Side-chain changes in a minibinder against an RsbRD N-terminal domain protein

The site posed a problem of mixed chemistry: a binder had to cover exposed aliphatic and aromatic side chains while accommodating the charged and polar groups among them. This largely helical surface belonged to a Bacteroidota protein containing the N-terminal domain of the RsbT co-antagonist RsbRD.

Target sequence: MKKSTLNLVSVLKNNLLEFPKITRSLEHKDPFFVEKLGVWIQKNEEIFSTYSISEVSELSGLYSKLLIPRFSDTKNISFKKAQLKAASEILYDLQSLVLTVLKPFELKVEECRELVKQIVLIISQAQVVKYDANLPFENFVDTIWKFTLSNEQLKAGAIKLKTMLIMSDIQMLIAEEINLEDF

Starting minibinder, with 63 residues and two helices: MSNRELSEWDLAYRNKESIRRERERQARLIELGRLIDKAMREGDPIGPEIYEAYDEVEAEPAR

A model of the two together, with the target as the first chain:
């Protein structure tokens, strides 16, 4: 079963939004910092694995640096100090990795959003679909999508959207781009 | 009027401006996080104003 690109983008953004709290944890020398960072890394490992993102191996590699810090060059520091030093060095790499993974999915969503905007505009200008306020809004979204699939001018756009996104993502973008006063 | 629960799509439509503002808020929070991470990588002090800005933006998640 294909997975939602919109959901992937959302969960990766949410994980990135949590990250400054982890940075503050290191700054404040929180005794649970390493555990908090580990939980954050594991959340992203789960997402990468669920969406078959090959960068999960890089993420696991960064986690290993946290768990087994280099210490041959630092004979005079404790394991915990070596671990905190390793953590501060990998924070940027961790964020950069997740942002790098996120970027192509964001671009894909934006490309699809622009196509949806164009489709919705064309349908609204043609005045071929009427909004019935007595029915659930999802019925209107579905009507717009069905019209897009059946109209010869719009059908190529519908096919492109289906190759890039799952149906529920397409319908969500349609819902976001509708402006009811145009219909 | 019907007393039905709103669908995910109906909520997306009804909350268009709120969703747009939330996207802008999230972009700002991620940018602030990048400034923090850059400062830590480079060994620069992180000014309290960045953390204050982050806390301010984070405190208004449901607009």
């Amino acid at each position: 079963m294909k997975k939602s690109t919109l959901n992937l983008v959302s969960v990766l953004k949410n994980n990135l939004l949590e990250f400054p709290k982890i940075t503050r944890s290191l700054e404040h020398k929180d005794p649970f910092f390493v555990e908090k960072l580990g939980v954050w890394i594991q959340k992203n490992e789960e997402i990468f694995s669920t969406y078959s993102i090959s960068e999960v191996s890089e993420l696991s590699g960064l986690y290993s640096k946290l768990l087994i810090p280099r210490f041959s060059d630092t004979k005079n520091i404790s394991f915990k100090k070596a671990q905190l030093k390793a953590a501060s060095e990998i924070l940027y790499d961790l964020q950069s990795l997740v942002l790098t993974v996120l970027k192509p999915f964001e671009l894909k969503v934006e490309e699809c959003r622009e196509l949806v905007k164009q489709i919705v505009l064309i349908i609204s200008q043609a005045q071929v679909v009427k909004y019935d306020a007595n029915l659930p809004f999802e019925n209107f979204v579905d009507t717009i999508w069905k019209f897009t699939l059946s109209n010869e001018q719009l059908k190529a756009g519908a096919i492109k959207l289906k190759t890039m996104l799952i149906m529920s993502d397409i319908q969500m973008l349609i819902a976001e781009e509708i402006n009811l006063e145009d219909f | 009027m019907s007393n039905r629960e709103l669908s995910e799509w109906d909520l997306a439509y009804r909350n268009k401006e709120s969703i747009r503002r939330e996207r802008e808020r999230q972009a700002r929070l991620i940018e602030l996080g990048r400034l923090i991470d850059k400062a830590m990588r480079e060994g620069d002090p992180i000014g309290p104003e960045i953390y204050e800005a982050y806390d301010e933006v984070e405190a208004e998640p449901a607009r």

All structures were computed, and every statement about binding was inferred from them without measurement. Each mutant was made from and compared with the working design, the best variant up to that point. Changes were carried forward only where stated.

1. Tyrosine 51, which lay against target Arg24 from the binder's second helix, was changed to tryptophan. This was predicted to improve binding greatly, and the mutant became the working design. The indole touched target Pro20, Thr23, Arg24 and Glu27 and formed a hydrogen bond with Glu27. That bond, perhaps aided by the broader ring, probably accounted for the gain.

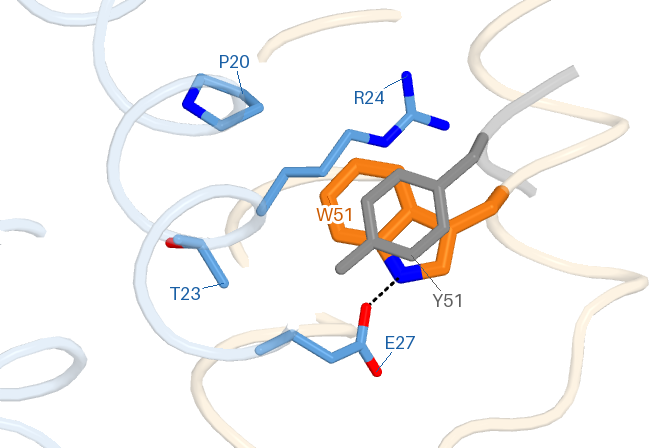
Binder tyrosine 51 (gray) to tryptophan (orange), with target Pro20, Thr23, Arg24 and Glu27 (blue). In every panel, a dashed line is a polar contact in that particular model; a bond that most other predictions lack is treated as absent in the text.

2. In the first helix, tyrosine 13 was changed to phenylalanine and isoleucine 36 to serine. The tyrosine had rested on target Phe137, Ile178 and Leu180, while the isoleucine grazed Thr23. Predicted binding was essentially unchanged. Phenylalanine kept the same partners and serine had no stable one, suggesting that neither the tyrosine hydroxyl nor the isoleucine contributed much.

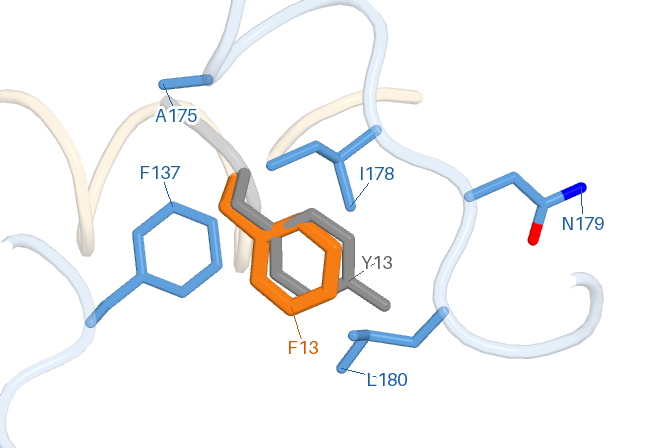
Tyrosine 13 to phenylalanine, with target Phe137, Ile178 and Leu180.

3. This mutant combined serine 7 to threonine, isoleucine 36 to threonine and aspartate 55 to glutamate. The serine, in a loop, had lightly touched target Glu138, the isoleucine had grazed Thr23, and the aspartate had paired with Arg24. The combination was expected to hurt binding severely. All three partners were retained, although binder Arg34 lost its hydrogen bond to target Tyr92 amid other losses and gains. The contacts identified no single cause.

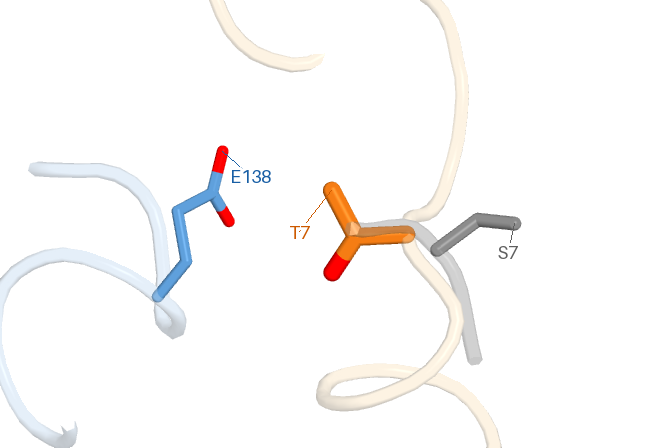
Serine 7 to threonine, beside target Glu138.

4. Aspartate 10 was changed to histidine and tyrosine 13 to tryptophan. Both had touched target Phe137, and the tyrosine also reached Ile178 and Leu180. Little effect on binding was predicted. Histidine made no lasting contact, while tryptophan retained target Phe137 and Leu180, so this patch seemed to accept different aromatic rings.

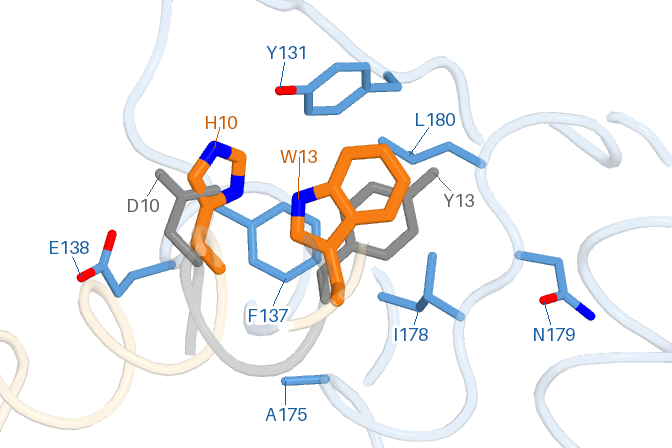
Aspartate 10 to histidine and tyrosine 13 to tryptophan, near target Phe137, Ile178 and Leu180.

5. Tryptophan 9, which sat early in the first helix against target Glu138, Val141, Gln171, Met172 and Ala175, was changed to tyrosine. Modelled binding stayed about level. Tyrosine kept these neighbors and added a hydrogen bond to target Gln171, possibly offsetting its smaller surface.

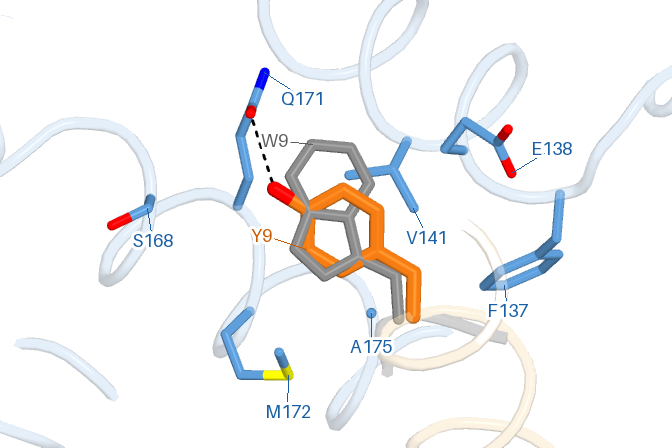
Tryptophan 9 to tyrosine, with target Glu138, Val141, Gln171, Met172 and Ala175.

6. Aspartate 37, in the first helix, was changed to tryptophan. It had been hydrogen-bonded to target Thr23 and had touched Phe19, Leu91 and Tyr92. The change was predicted to impair binding greatly. The indole met only target Tyr92 and Gln95, and binder Arg34 lost its hydrogen bonds to both. The ring was probably too bulky for the space.

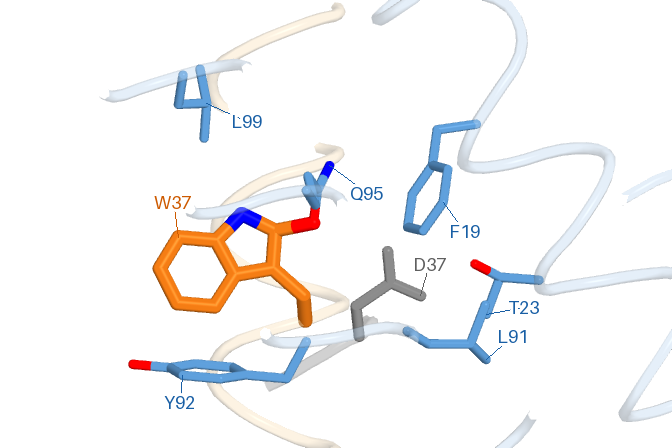
Aspartate 37 to tryptophan, among target Phe19, Thr23, Leu91, Tyr92 and Gln95.

7. Tryptophan 9, on the target patch around Val141 and Met172, was changed to histidine. This was expected neither to help nor to hurt. The imidazole lost target Val141 but kept Glu138, Gln171, Met172 and Ala175, which apparently sufficed.

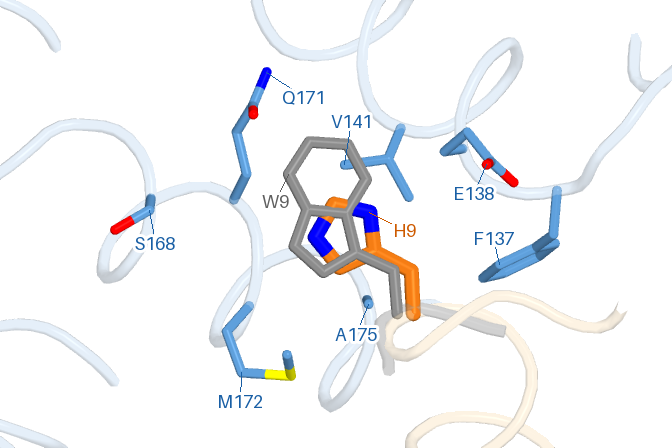
Tryptophan 9 to histidine, with target Val141, Gln171, Met172 and Ala175.

8. Aspartate 10, a neighbor of target Phe137, was changed to phenylalanine. Predicted binding hardly moved. The ring touched the same residue and found no further partner, suggesting that extra hydrophobic surface had little to offer here.

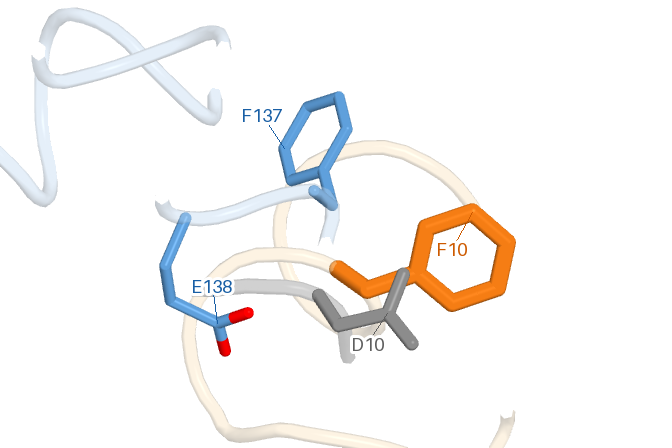
Aspartate 10 to phenylalanine, beside target Phe137 and Glu138.

9. Arginine 41 was changed to serine and tryptophan 51 to asparagine. The arginine had lain on target Tyr92 and formed a salt bridge with Asp93, while the tryptophan covered Pro20, Thr23, Arg24 and Glu27. Computed binding remained similar. Serine made hydrogen bonds to the target backbone at Ser88, Leu91 and Tyr92, and asparagine bonded to Arg24 and Glu27. Keeping the bond to target Glu27 may have mattered more than keeping the ring, although serine could have masked a loss.

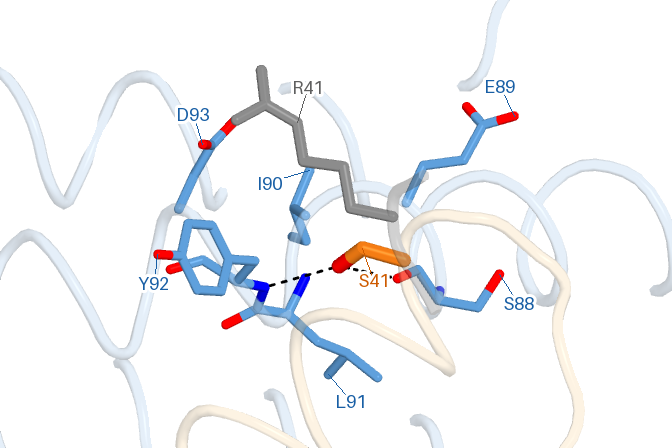
Arginine 41 to serine, with target Ser88, Glu89, Leu91, Tyr92 and Asp93.

10. Aspartate 10 and lysine 38, first-helix residues touching target Phe137 and Tyr92 respectively, were both changed to glutamate. The pair was predicted to improve binding and entered the working design. Each kept its partner, and binder Ile30 gained contact with target Lys13, but binder Glu10 also approached the like charge of target Glu138. The contacts did not clearly explain the gain, and neither change was tested alone.

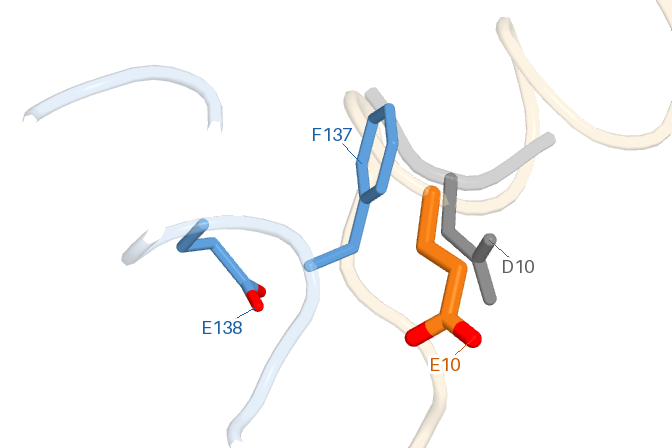
Aspartate 10 to glutamate, beside target Phe137 and Glu138.

11. Arginine 41, now paired with target Glu89 and still against Tyr92, was changed to asparagine. No appreciable difference in binding was predicted. Asparagine touched both residues without the salt bridge, which therefore appeared dispensable.

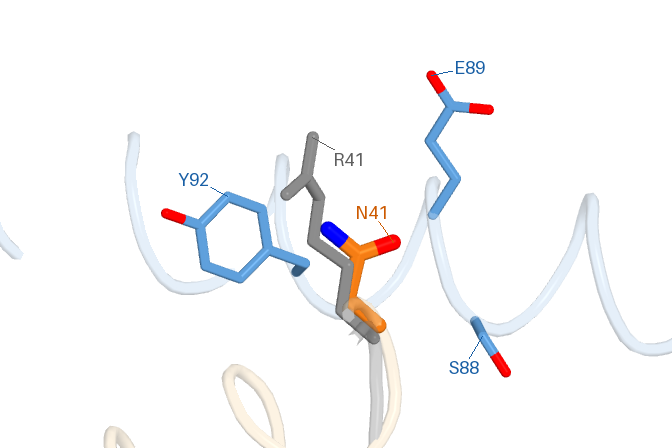
Arginine 41 to asparagine, with target Ser88, Glu89 and Tyr92.

12. Arginine 23, midway along the first helix, was changed to methionine. It had formed a salt bridge with target Glu176 while lying near the positive charge of Arg113. The change was expected to hurt binding substantially. Methionine merely brushed target Lys13, so the lost ion pair had probably outweighed any repulsion.

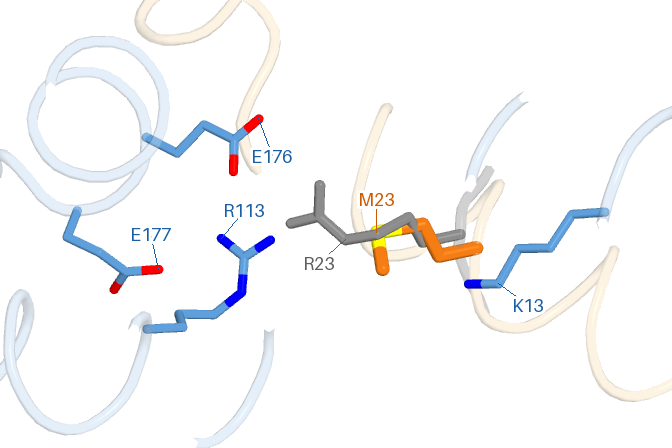
Arginine 23 to methionine, with target Lys13, Arg113, Glu176 and Glu177.

13. This mutant combined tryptophan 9 to tyrosine, aspartate 37 to valine and glutamate 52 to alanine. The tryptophan had occupied the target Met172 patch, the aspartate had touched Phe19 and bonded to Thr23 and Gln95, and the second-helix glutamate had no stable partner. Together the changes were predicted to improve binding, and all were kept. Tyrosine bonded to target Gln171, valine nestled against Phe19, Leu91, Tyr92 and Gln95, and alanine stayed out of contact. Valine's fit among mostly nonpolar neighbors was a plausible cause, since tyrosine alone had been neutral, but its effect was not isolated.

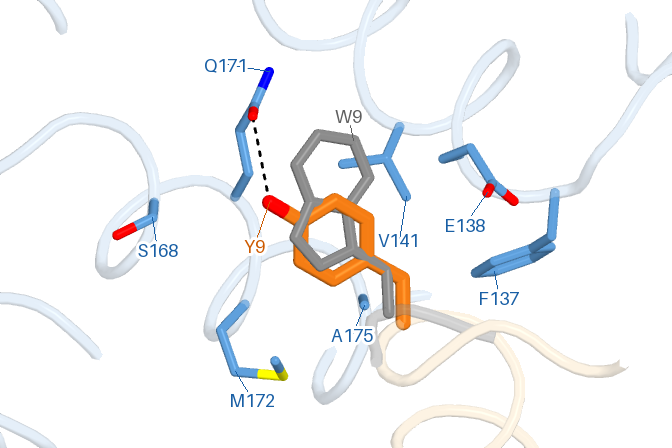
Tryptophan 9 to tyrosine, with target Phe137, Glu138, Gln171, Met172 and Ala175.

14. Valine 37, set against target Phe19, Leu91, Tyr92 and Gln95, was changed to glutamate, as was aspartate 55, the partner of target Arg24. Expected binding was about the same. Binder Glu37 gave up target Leu91 but bonded to Thr23, and binder Glu55 preserved the salt bridge. A flexible polar side chain could apparently stand in for valine.

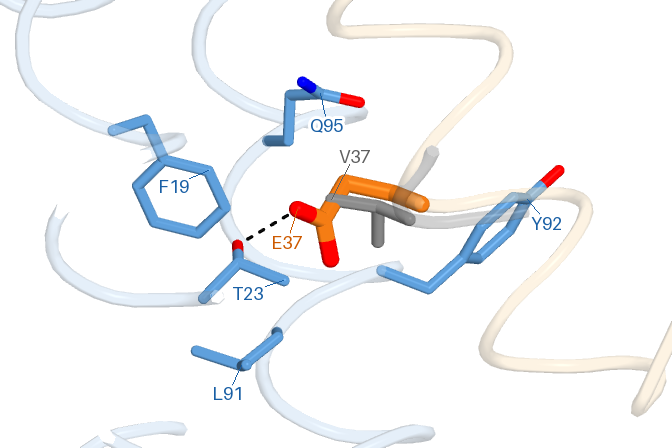
Valine 37 to glutamate, among target Phe19, Thr23, Leu91, Tyr92 and Gln95.

15. Tyrosine 9, hydrogen-bonded to target Gln171, was changed to threonine, and arginine 41, in contact with target Lys85, Glu89 and Tyr92, to methionine. The predicted effect on binding was negligible. Threonine still touched target Phe137, Gln171 and Ala175, and methionine lay against Glu89 and Tyr92. Binder Ala12 reached target Met172, perhaps compensating for the missing ring.

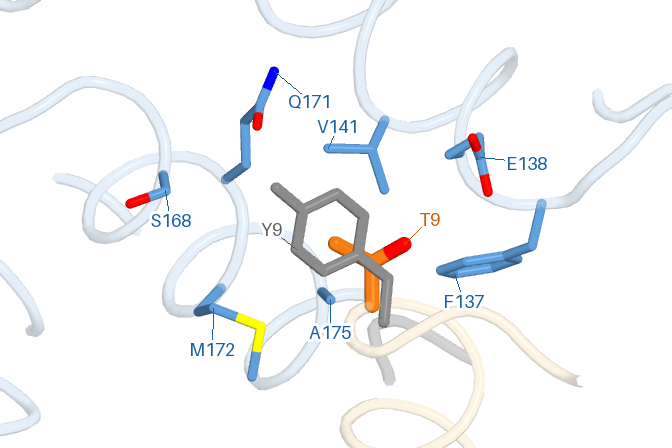
Tyrosine 9 to threonine, with target Phe137, Gln171, Met172 and Ala175.

Mutant 13 was the best design overall, with a confidently modelled interface and far better predicted binding than the start. It carried Tyr9, Glu10, Val37, Glu38, Trp51 and Ala52.

Final sequence: MSNRELSEYELAYRNKESIRRERERQARLIELGRLIVEAMREGDPIGPEIWAAYDEVEAEPAR

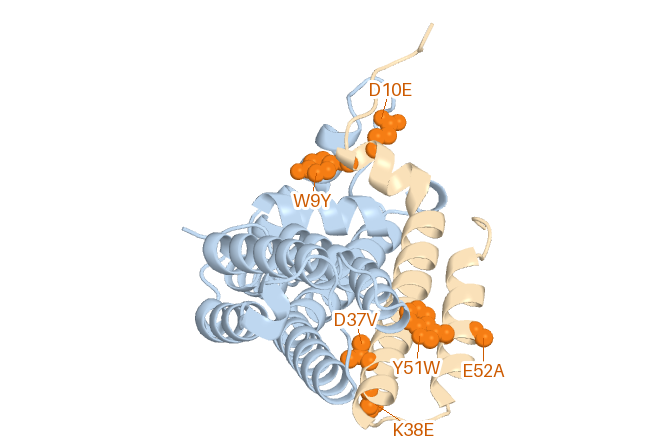
The final complex, with the target pale blue, the binder pale orange and side chains that differ from the start as orange spheres.

The predictions favored a binder with Arg23 opposite target Glu176 and, at position 51, a hydrogen-bond donor reaching target Glu27, with tryptophan the best supported. Binder position 37 suited valine or an acidic side chain able to bond to target Thr23. The modelled interface also rested on an aromatic residue 13 against target Phe137 and Leu180, aliphatic Leu29 and Ile30 against target Leu17, and an acidic residue 55 against target Arg24, although other chemistries were not tried there. Glutamates at binder positions 10 and 38 were favored as a pair, while positions 9 and 41 tolerated varied side chains. The predictions argued against removing the charge at binder position 23, placing a bulky ring at 37, or combining threonines at 7 and 36 with glutamate at 55.